# Side-chain swaps in a nanobody against a PepSY domain-containing protein

Target, a PepSY domain-containing protein: MKKIMMMACALALIGAPVMAQNRNCAPRDAVVERLQSKYAEAVHARGLAANGTMLEVWGSNESGSWTVTITTPQGLTCLVASGQSFEDVEPEPIVNEGDPT

Starting nanobody (VHH): QVQLVETGGGLVQAGGSLRLSCAASGNISSLYDLGWYRQAPGKQRELVAAIRPFDGLIYADSVQGRFTISRDNAKNAVYLQMNSLTPEDTAVYFCNAERFDSSGPRGYAEYWGQGTQVTVSS

A model of the two together, with the target as the first chain:
């Protein structure tokens, strides 16, 4: 790595030890594996924020378990909420914009 | 490093109650998934009850309404109250604590007790 650690400085240690120490965080693959294998949860919704952070809502119609995660642009996924009584809701239909037929 | 020790197992008549206790020797903060699992002879280990990091409670269908998981932060302990026991509840019961840990080789830290036998006679 170059002196000044240009890539390290540029990365600014996003997901630095301080942030990871205060939250339930791991590489996304590890989080996905445990949510699926332990709670039978699957992704039900996903959103990407302007800063590159990805929010995902995981749920299980079988157990009612749900989890909300955020994933940083660097691939660190953290649990930010979880609970029970998961319910899929049907989105309200979008009025006539793309469906003239 | 967390060590978990289960107590409270034993022989009980069908219809009876039993309370399992899990003492932790290390800090089990609110970041942990806390759970009770059981394994009957010849069967795979199954989740019985869990407390999710944000207090979400999960119960297996077979124990819903009969079992209650709880925790005591002051005593650093997790409990399983088992009511209306049937012979099908006979198993070795294990306490589990788990959290995501980006520094670990698998991405999580996982701890298990050695188990306590519960036997429900008819």
């Amino acid at each position: 790595m170059k002196k000044i650690m240009m890539m390290a400085c540029a990365l600014a240690l996003i997901g630095a030890p301080v942030m990871a120490q205060n939250r339930n965080c791991a590489p996304r693959d590890a989080v996905v594996e445990r949510l699926q294998s332990k709670y039978a949860e699957a992704v039900h919704a996903r959103g990407l924020a302007a800063n590159g952070t990805m929010l995902e809502v995981w749920g299980s119609n079988e157990s009612g378990s749900w989890t909300v995660t955020i994933t940083t642009p660097q691939g660190l996924t953290c649990l930010v909420a979880s609970g029970q009584s998961f319910e899929d809701v049907e989105p309200e239909p979008i009025v006539n914009e793309g469906d003239p037929t | 490093q967390v060590q978990l020790v289960e107590t409270g197992g034993g022989l009980v008549q069908a219809g009876g109650s039993l309370r399992l206790s899990c003492a932790a020797s290390g800090n089990i903060s609110s970041l942990y998934d806390l759970g009770w699992y059981r394994q009957a002879p010849g069967k795979q280990r199954e989740l019985v009850a869990a407390i999710r990091p944000f207090d979400g409670l999960i119960y297996a269908d077979s124990v819903q309404g009969r079992f209650t998981i709880s925790r005591d932060n002051a005593k650093n302990a997790v409990y399983l109250q088992m009511n209306s026991l049937t012979p099908e509840d006979t198993a070795v019961y294990f306490c589990n604590a788990e959290r995501f840990d980006s520094s670990g080789p698998r991405g999580y830290a996982e701890y298990w007790g050695q188990g306590t036998q519960v036997t429900v006679s008819s």

Residues are numbered sequentially along each chain, without an antibody numbering scheme. The site on the target comprised a loop and strand at Asn22–Pro27, a helical face bearing Arg34, Lys38 and Tyr39, and strands around Ser65–Thr67 and Leu79–Gly83.

In the starting model, the binder's CDR3 formed backbone hydrogen bonds with target Asn24 and Cys25 and salt bridges with the helix. CDR2 lay against the strands and reached target Tyr39 and Glu41, while CDR1 touched target Asn24 and Tyr39. All structures and binding outcomes here are computational predictions, and none was measured. The starting design served as the first lead.

## 1. F54L/R106L

The F54L/R106L variant underperformed the starting design in silico. Binder Phe54 in CDR2 had rested on target Leu79, Val80, Ala81 and Ser82, whereas Arg106 in CDR3 only grazed target Ala30. The variant could not be placed reliably. Leucine may cover the strand less well than a flat aromatic ring, although the two swaps were not tested separately.

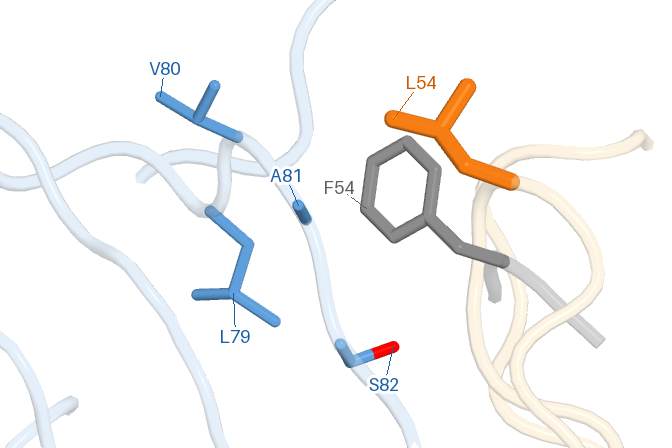
F54L beside target Leu79–Ser82, with the old side chain in gray, the new one in orange and target residues in blue. The close-ups each come from a single predicted structure, whose polar contacts are dashed; the description keeps to bonds found in a majority of the models.

## 2. I58V

I58V left predicted binding about the same and was not kept. Valine, one carbon smaller, preserved this CDR2 position's packing against target Tyr39 and Ser65, which suggests that either branched side chain fits. New contacts from binder Asp33 and Tyr37 to target Lys38 brought no net gain.

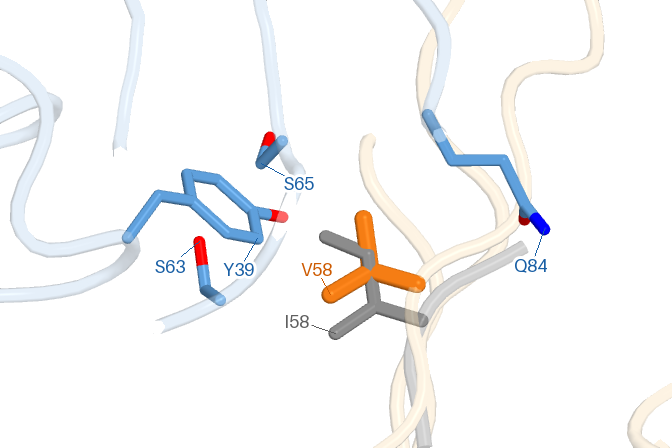
I58V with target Tyr39, Ser63, Ser65 and Gln84.

## 3. L31V/L57V/F100V

Together, L31V/L57V/F100V were expected to hurt binding severely, and no dependable complex emerged. Binder Leu31 and Leu57 had hydrogen-bonded through their backbones to target Asn24 and Gln84, respectively. Phe100 in CDR3 had nestled among target Asn24, Cys25, Ala26, Val31, Arg34 and Leu79. Valine is plausibly too short to fill that pocket, but the other swaps may have contributed.

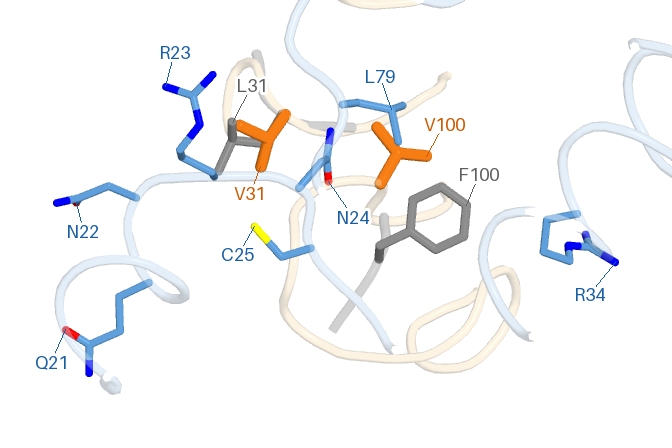
F100V and L31V superimposed on the earlier pose, near target Asn22–Cys25, Arg34 and Leu79.

## 4. R52V/F54V/R99K

R52V/F54V/R99K also underperformed by a wide margin in silico, leaving its binding mode uncertain. Binder Arg52 in CDR2 had formed a salt bridge with target Glu41 and hydrogen bonds with Tyr39, Ser65 and Thr67, none of which a valine side chain can make. The variant also lost the ring at binder position 54 and altered Arg99, which had bonded to the backbone of target Arg23, so no single swap could be blamed.

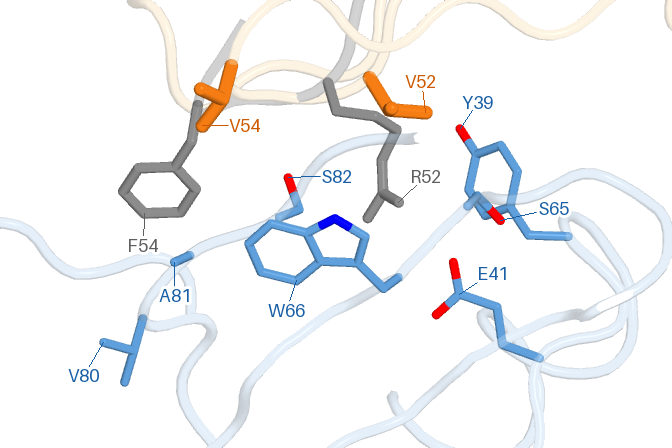
R52V and F54V with target Tyr39, Glu41, Ser65 and Val80–Ser82.

## 5. G56A/F100M

G56A/F100M outperformed the starting design in silico and became the current lead. In CDR2, Ala56 packed against target Gly83, which glycine had only brushed. The flexible, nonpolar Met100 retained the phenylalanine's contacts except for target Leu79. Elsewhere, binder Leu57 lost its bond to target Gln84, and binder Ile58 lost contact with target Tyr39. The added methyl group at position 56 may explain the gain, but neither swap was isolated.

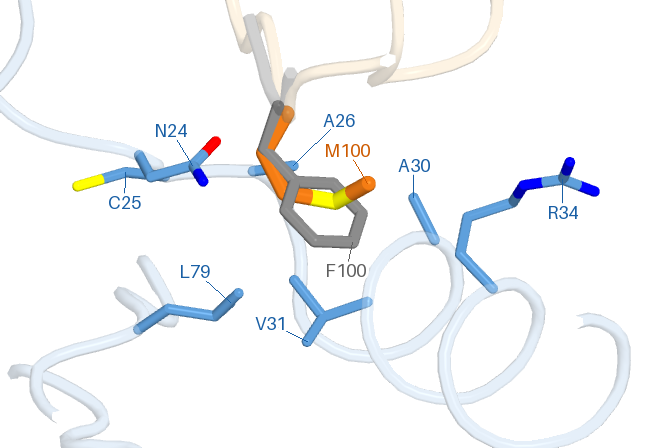
F100M among target Asn24, Cys25, Ala26, Val31, Arg34 and Leu79.

## 6. Y108R

On the new lead, Y108R was expected to hurt binding greatly. Tyr108 in CDR3 had lain against target Arg34, and the variant yielded no trustworthy arrangement. Replacing an aromatic ring with a positive charge beside another arginine may have cost packing and introduced repulsion in this background.

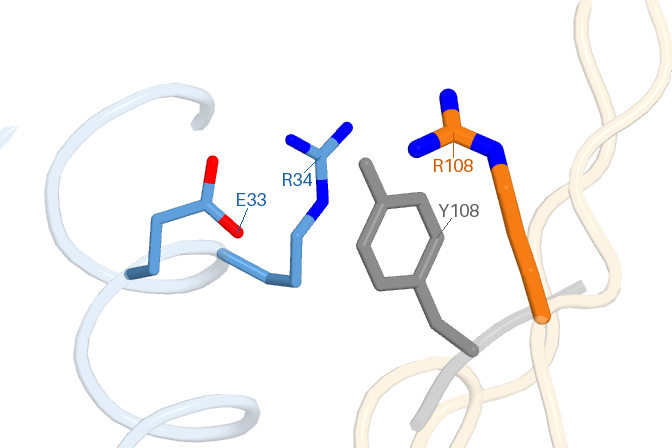
Y108R overlaid on the earlier pose, with target Glu33 and Arg34.

## 7. I58V/M100F/Y108K

In silico, I58V/M100F/Y108K underperformed the current lead. Binder Phe100 regained target Leu79 but lacked the backbone bond to Asn24, and binder Val58 touched target Tyr39 instead of Ser65 and Gln84. Lys108 found no stable partner, giving up the tyrosine's contact with target Arg34. That loss may have mattered, though contacts also shifted at several unedited positions.

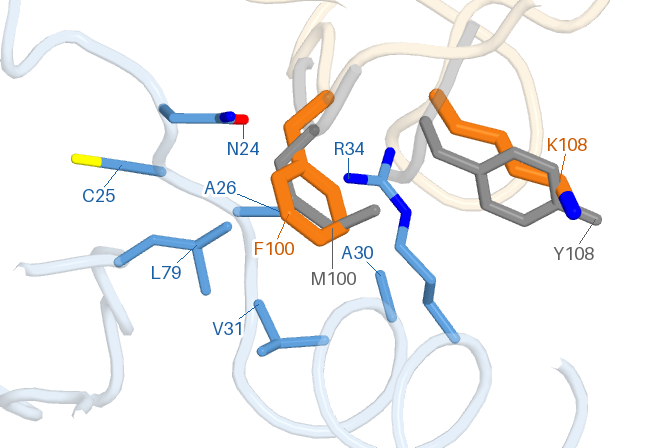
M100F and Y108K with target Asn24–Ala26, Val31, Arg34 and Leu79.

## 8. R52T/A56Q/S102A

The swaps R52T/A56Q/S102A were expected to hurt substantially, and the complex could not be modelled with confidence. Threonine lacks the reach and charge with which binder Arg52 engaged target Glu41, Ser65 and Thr67, and glutamine at position 56 might crowd target Gly83. Binder Ser102 had bonded to target Cys25 through its backbone, which alanine could in principle still do.

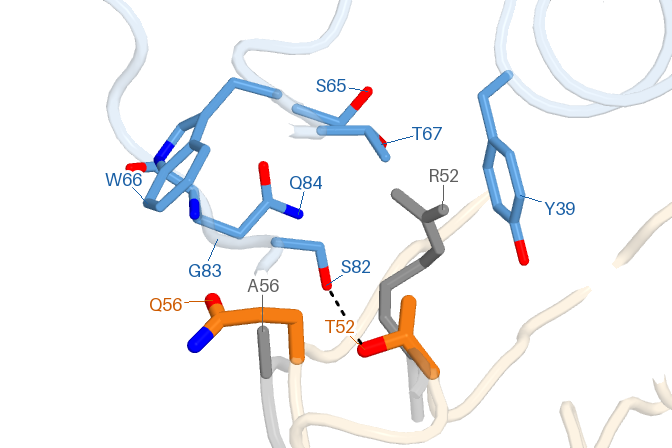
R52T and A56Q near target Tyr39, Ser65–Thr67 and Ser82–Gln84.

## 9. Y108F

Y108F, which removed only a hydroxyl group, underperformed in silico. The ring still met target Arg34 and also reached Ala30, but binder Met100 lost contact with target Arg34, and binder Arg52 with target Ser82. Other contacts were gained, so the interface offered no clear explanation for the decline.

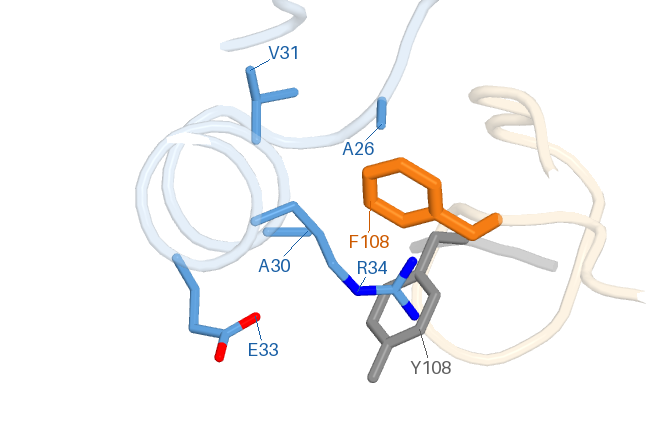
Y108F with target Ala30, Glu33 and Arg34.

## 10. L31F

The CDR1 swap L31F was expected to hurt binding. In the current lead, binder Leu31 packed against target Asn22 and Arg23 and made a backbone hydrogen bond to Asn24. Phenylalanine merely skimmed Asn24, and the bonds from binder Arg52 to target Ser65 and binder Arg99 to target Arg23 disappeared. The bulkier ring probably fitted poorly against this loop.

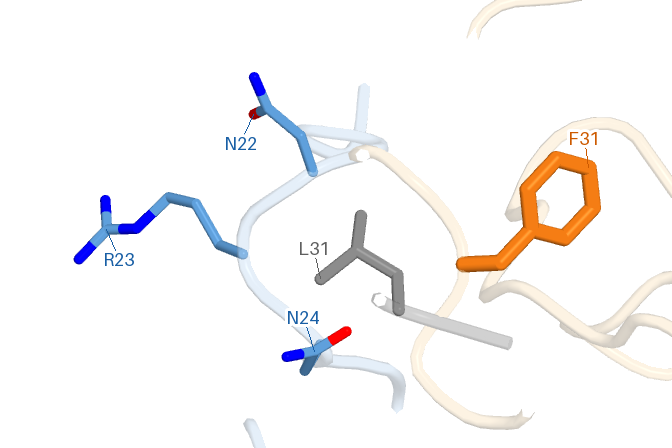
L31F beside target Asn22, Arg23 and Asn24.

## 11. F54W/Y108R

F54W/Y108R heavily underperformed the current lead in silico and gave no reliable pose. It enlarged the ring facing target Leu79–Ser82 and again placed a positive charge near target Arg34. Because Y108R alone had produced a large drop, this result said little about tryptophan at binder position 54.

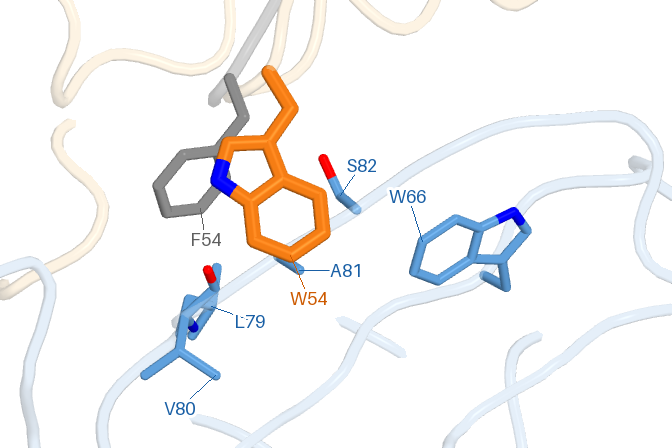
F54W laid onto the earlier pose, with target Trp66 and Leu79–Ser82.

## 12. L31I

L31I was expected neither to help nor to hurt, and the current lead kept leucine. Binder Ile31 preserved the backbone bond to target Asn24 and packed against that residue instead of Asn22 and Arg23. An aliphatic side chain of the same size appeared to be an adequate substitute.

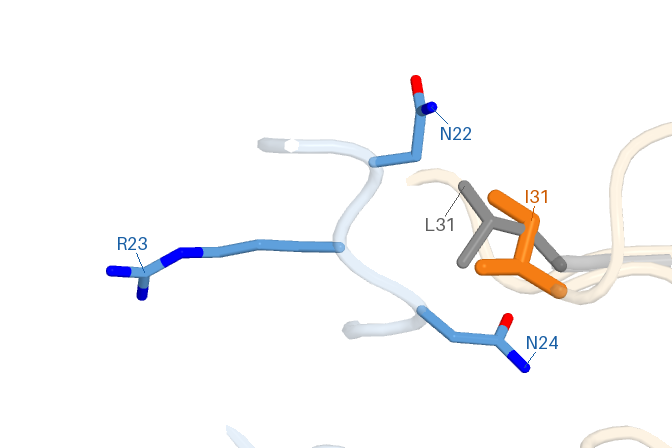
L31I against target Asn22, Arg23 and Asn24.

## 13. L31N/N96Q/E98Q

With L31N/N96Q/E98Q, the design underperformed sharply in silico. Glu98 in CDR3 had formed salt bridges with target Arg34 and Lys38, whereas neutral Gln98 only packed against Arg34. Binder Asn31 hardly reached the target loop, while binder Gln96 maintained the hydrogen bond to target Lys38. Lost charge pairing was a likely cause, possibly compounded by weaker loop contact.

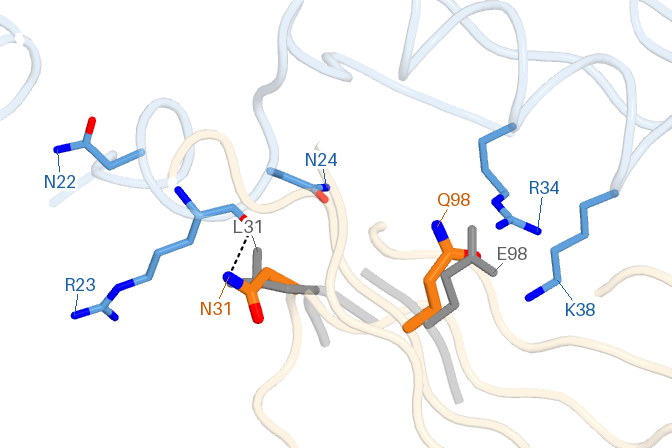
L31N and E98Q with target Asn22–Asn24, Arg34 and Lys38.

## 14. F54W

On its own, F54W was expected to help, and it joined G56A/F100M in the current lead. Tryptophan covered the same target residues as phenylalanine, Leu79–Ser82, and its broader ring may have fitted that strand more fully. Binder Arg52 gave up packing against target Ser82 but gained a hydrogen bond to the backbone of target Trp66. Binder Leu57 recovered its bond to target Gln84. The drop in variant 11 therefore probably stemmed from Y108R.

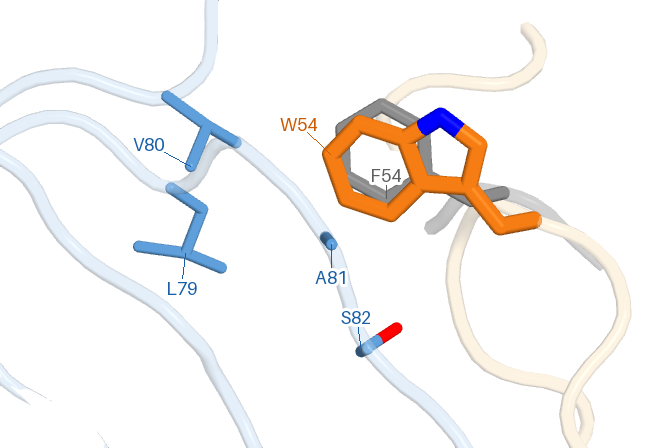
F54W over target Leu79, Val80, Ala81 and Ser82.

## 15. M100F/Y108R/A109L

M100F/Y108R/A109L outperformed the current lead in silico, and all three CDR3 swaps were carried forward. Phe100 restored contact with target Leu79. Arg108 formed a salt bridge with target Glu33 and packed against target Arg34 despite their like charges, while Leu109 made no lasting contact with the target. In the binder framework, Tyr37 gained a hydrogen bond to target Arg34, and Leu47 reached target Lys38.

Arg108 had fared poorly in two variants containing Met100 and Ala109. Phe100, Leu109 or both may have positioned the loop so that attraction to target Glu33 offset the repulsion, but the gain could be assigned only to the combination.

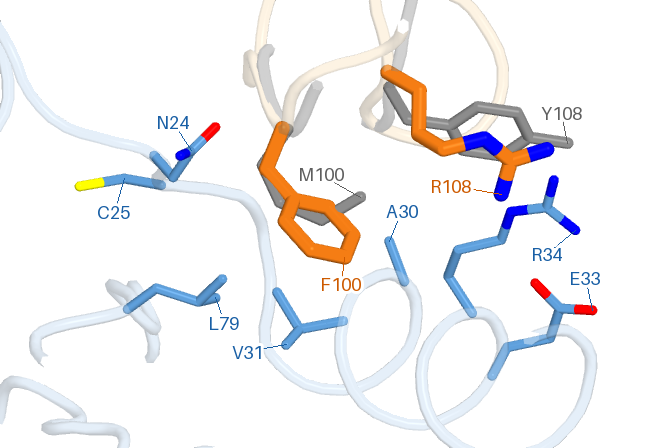
M100F and Y108R with target Asn24, Cys25, Val31, Glu33, Arg34 and Leu79.

## 16. R52Y/F100Y

R52Y/F100Y was expected to hurt binding severely, and no credible placement was found. Tyrosine at binder position 52 could not replace the salt bridge to target Glu41 and was unlikely to bond to target Ser65, Trp66 and Thr67 at once. At position 100, it added a hydroxyl that might sit poorly near target Val31 and Leu79. Either swap could have been responsible.

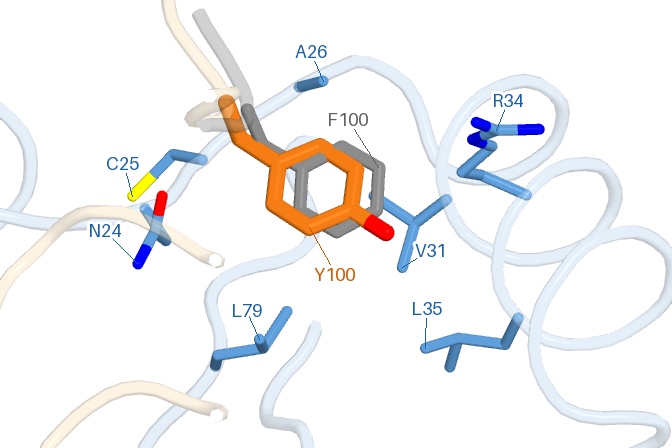
F100Y superimposed on the earlier pose, among target Cys25, Val31, Arg34, Leu35 and Leu79.

## 17. D55S/G107L

The D55S/G107L variant underperformed in silico and was set aside. Position 55 in CDR2 remained in only marginal contact with target Gln84, while Leu107 in CDR3 added packing against target Pro27 and Ala30. These contacts did not explain the decline, which might reflect the loss of glycine's flexibility or aspartate's charge.

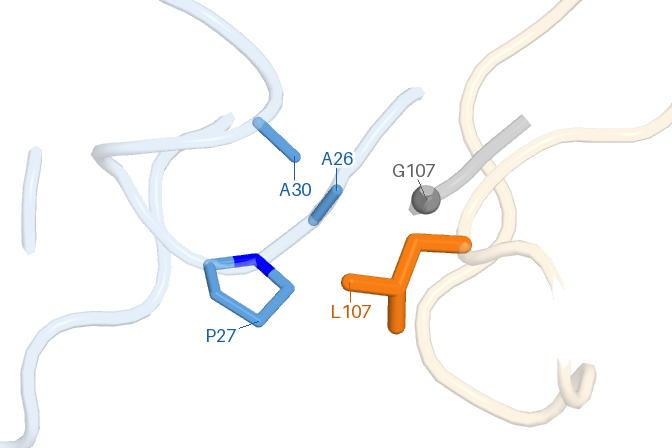
G107L beside target Ala26, Pro27 and Ala30.

## The final design and what the target favors

The best design overall was variant 15, which far outperformed the starting nanobody in silico and had a confidently predicted interface. Its net swaps were F54W/G56A/Y108R/A109L, position 100 having returned to phenylalanine.

Final sequence: QVQLVETGGGLVQAGGSLRLSCAASGNISSLYDLGWYRQAPGKQRELVAAIRPWDALIYADSVQGRFTISRDNAKNAVYLQMNSLTPEDTAVYFCNAERFDSSGPRGRLEYWGQGTQVTVSS

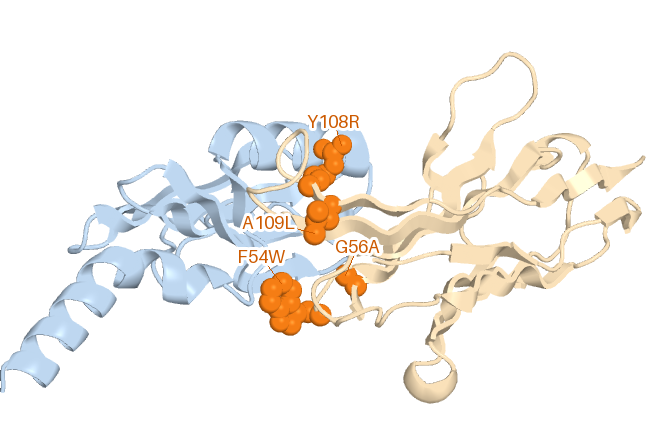
The whole final complex, with the target in pale blue, the binder in pale orange and the F54W/G56A/Y108R/A109L side chains as orange spheres.

The predictions favored a binder that combined two charged anchors with two nonpolar ones. Binder Arg52 supplied a long, positive hydrogen-bond donor for target Glu41 and Ser65–Thr67, and binder Glu98 supplied a negative charge for target Arg34 and Lys38. Binder position 54 favored a broad aromatic ring, preferably tryptophan, over target Leu79–Ser82. Position 100 accepted phenylalanine or methionine in the pocket by target Cys25 and Val31, next to the backbone pairing of binder residues 101 and 102.

Around these anchors, the models favored leucine or isoleucine at binder position 31 and accommodated a small alanine at 56. Position 108 depended on context: tyrosine did best alongside Met100, and arginine was favored only in a design with both Phe100 and Leu109.

The predictions argued against phenylalanine at position 31. On the less direct evidence of combined swaps, they also argued against replacing Arg52, neutralizing Glu98, shrinking position 54, or placing valine or tyrosine at position 100.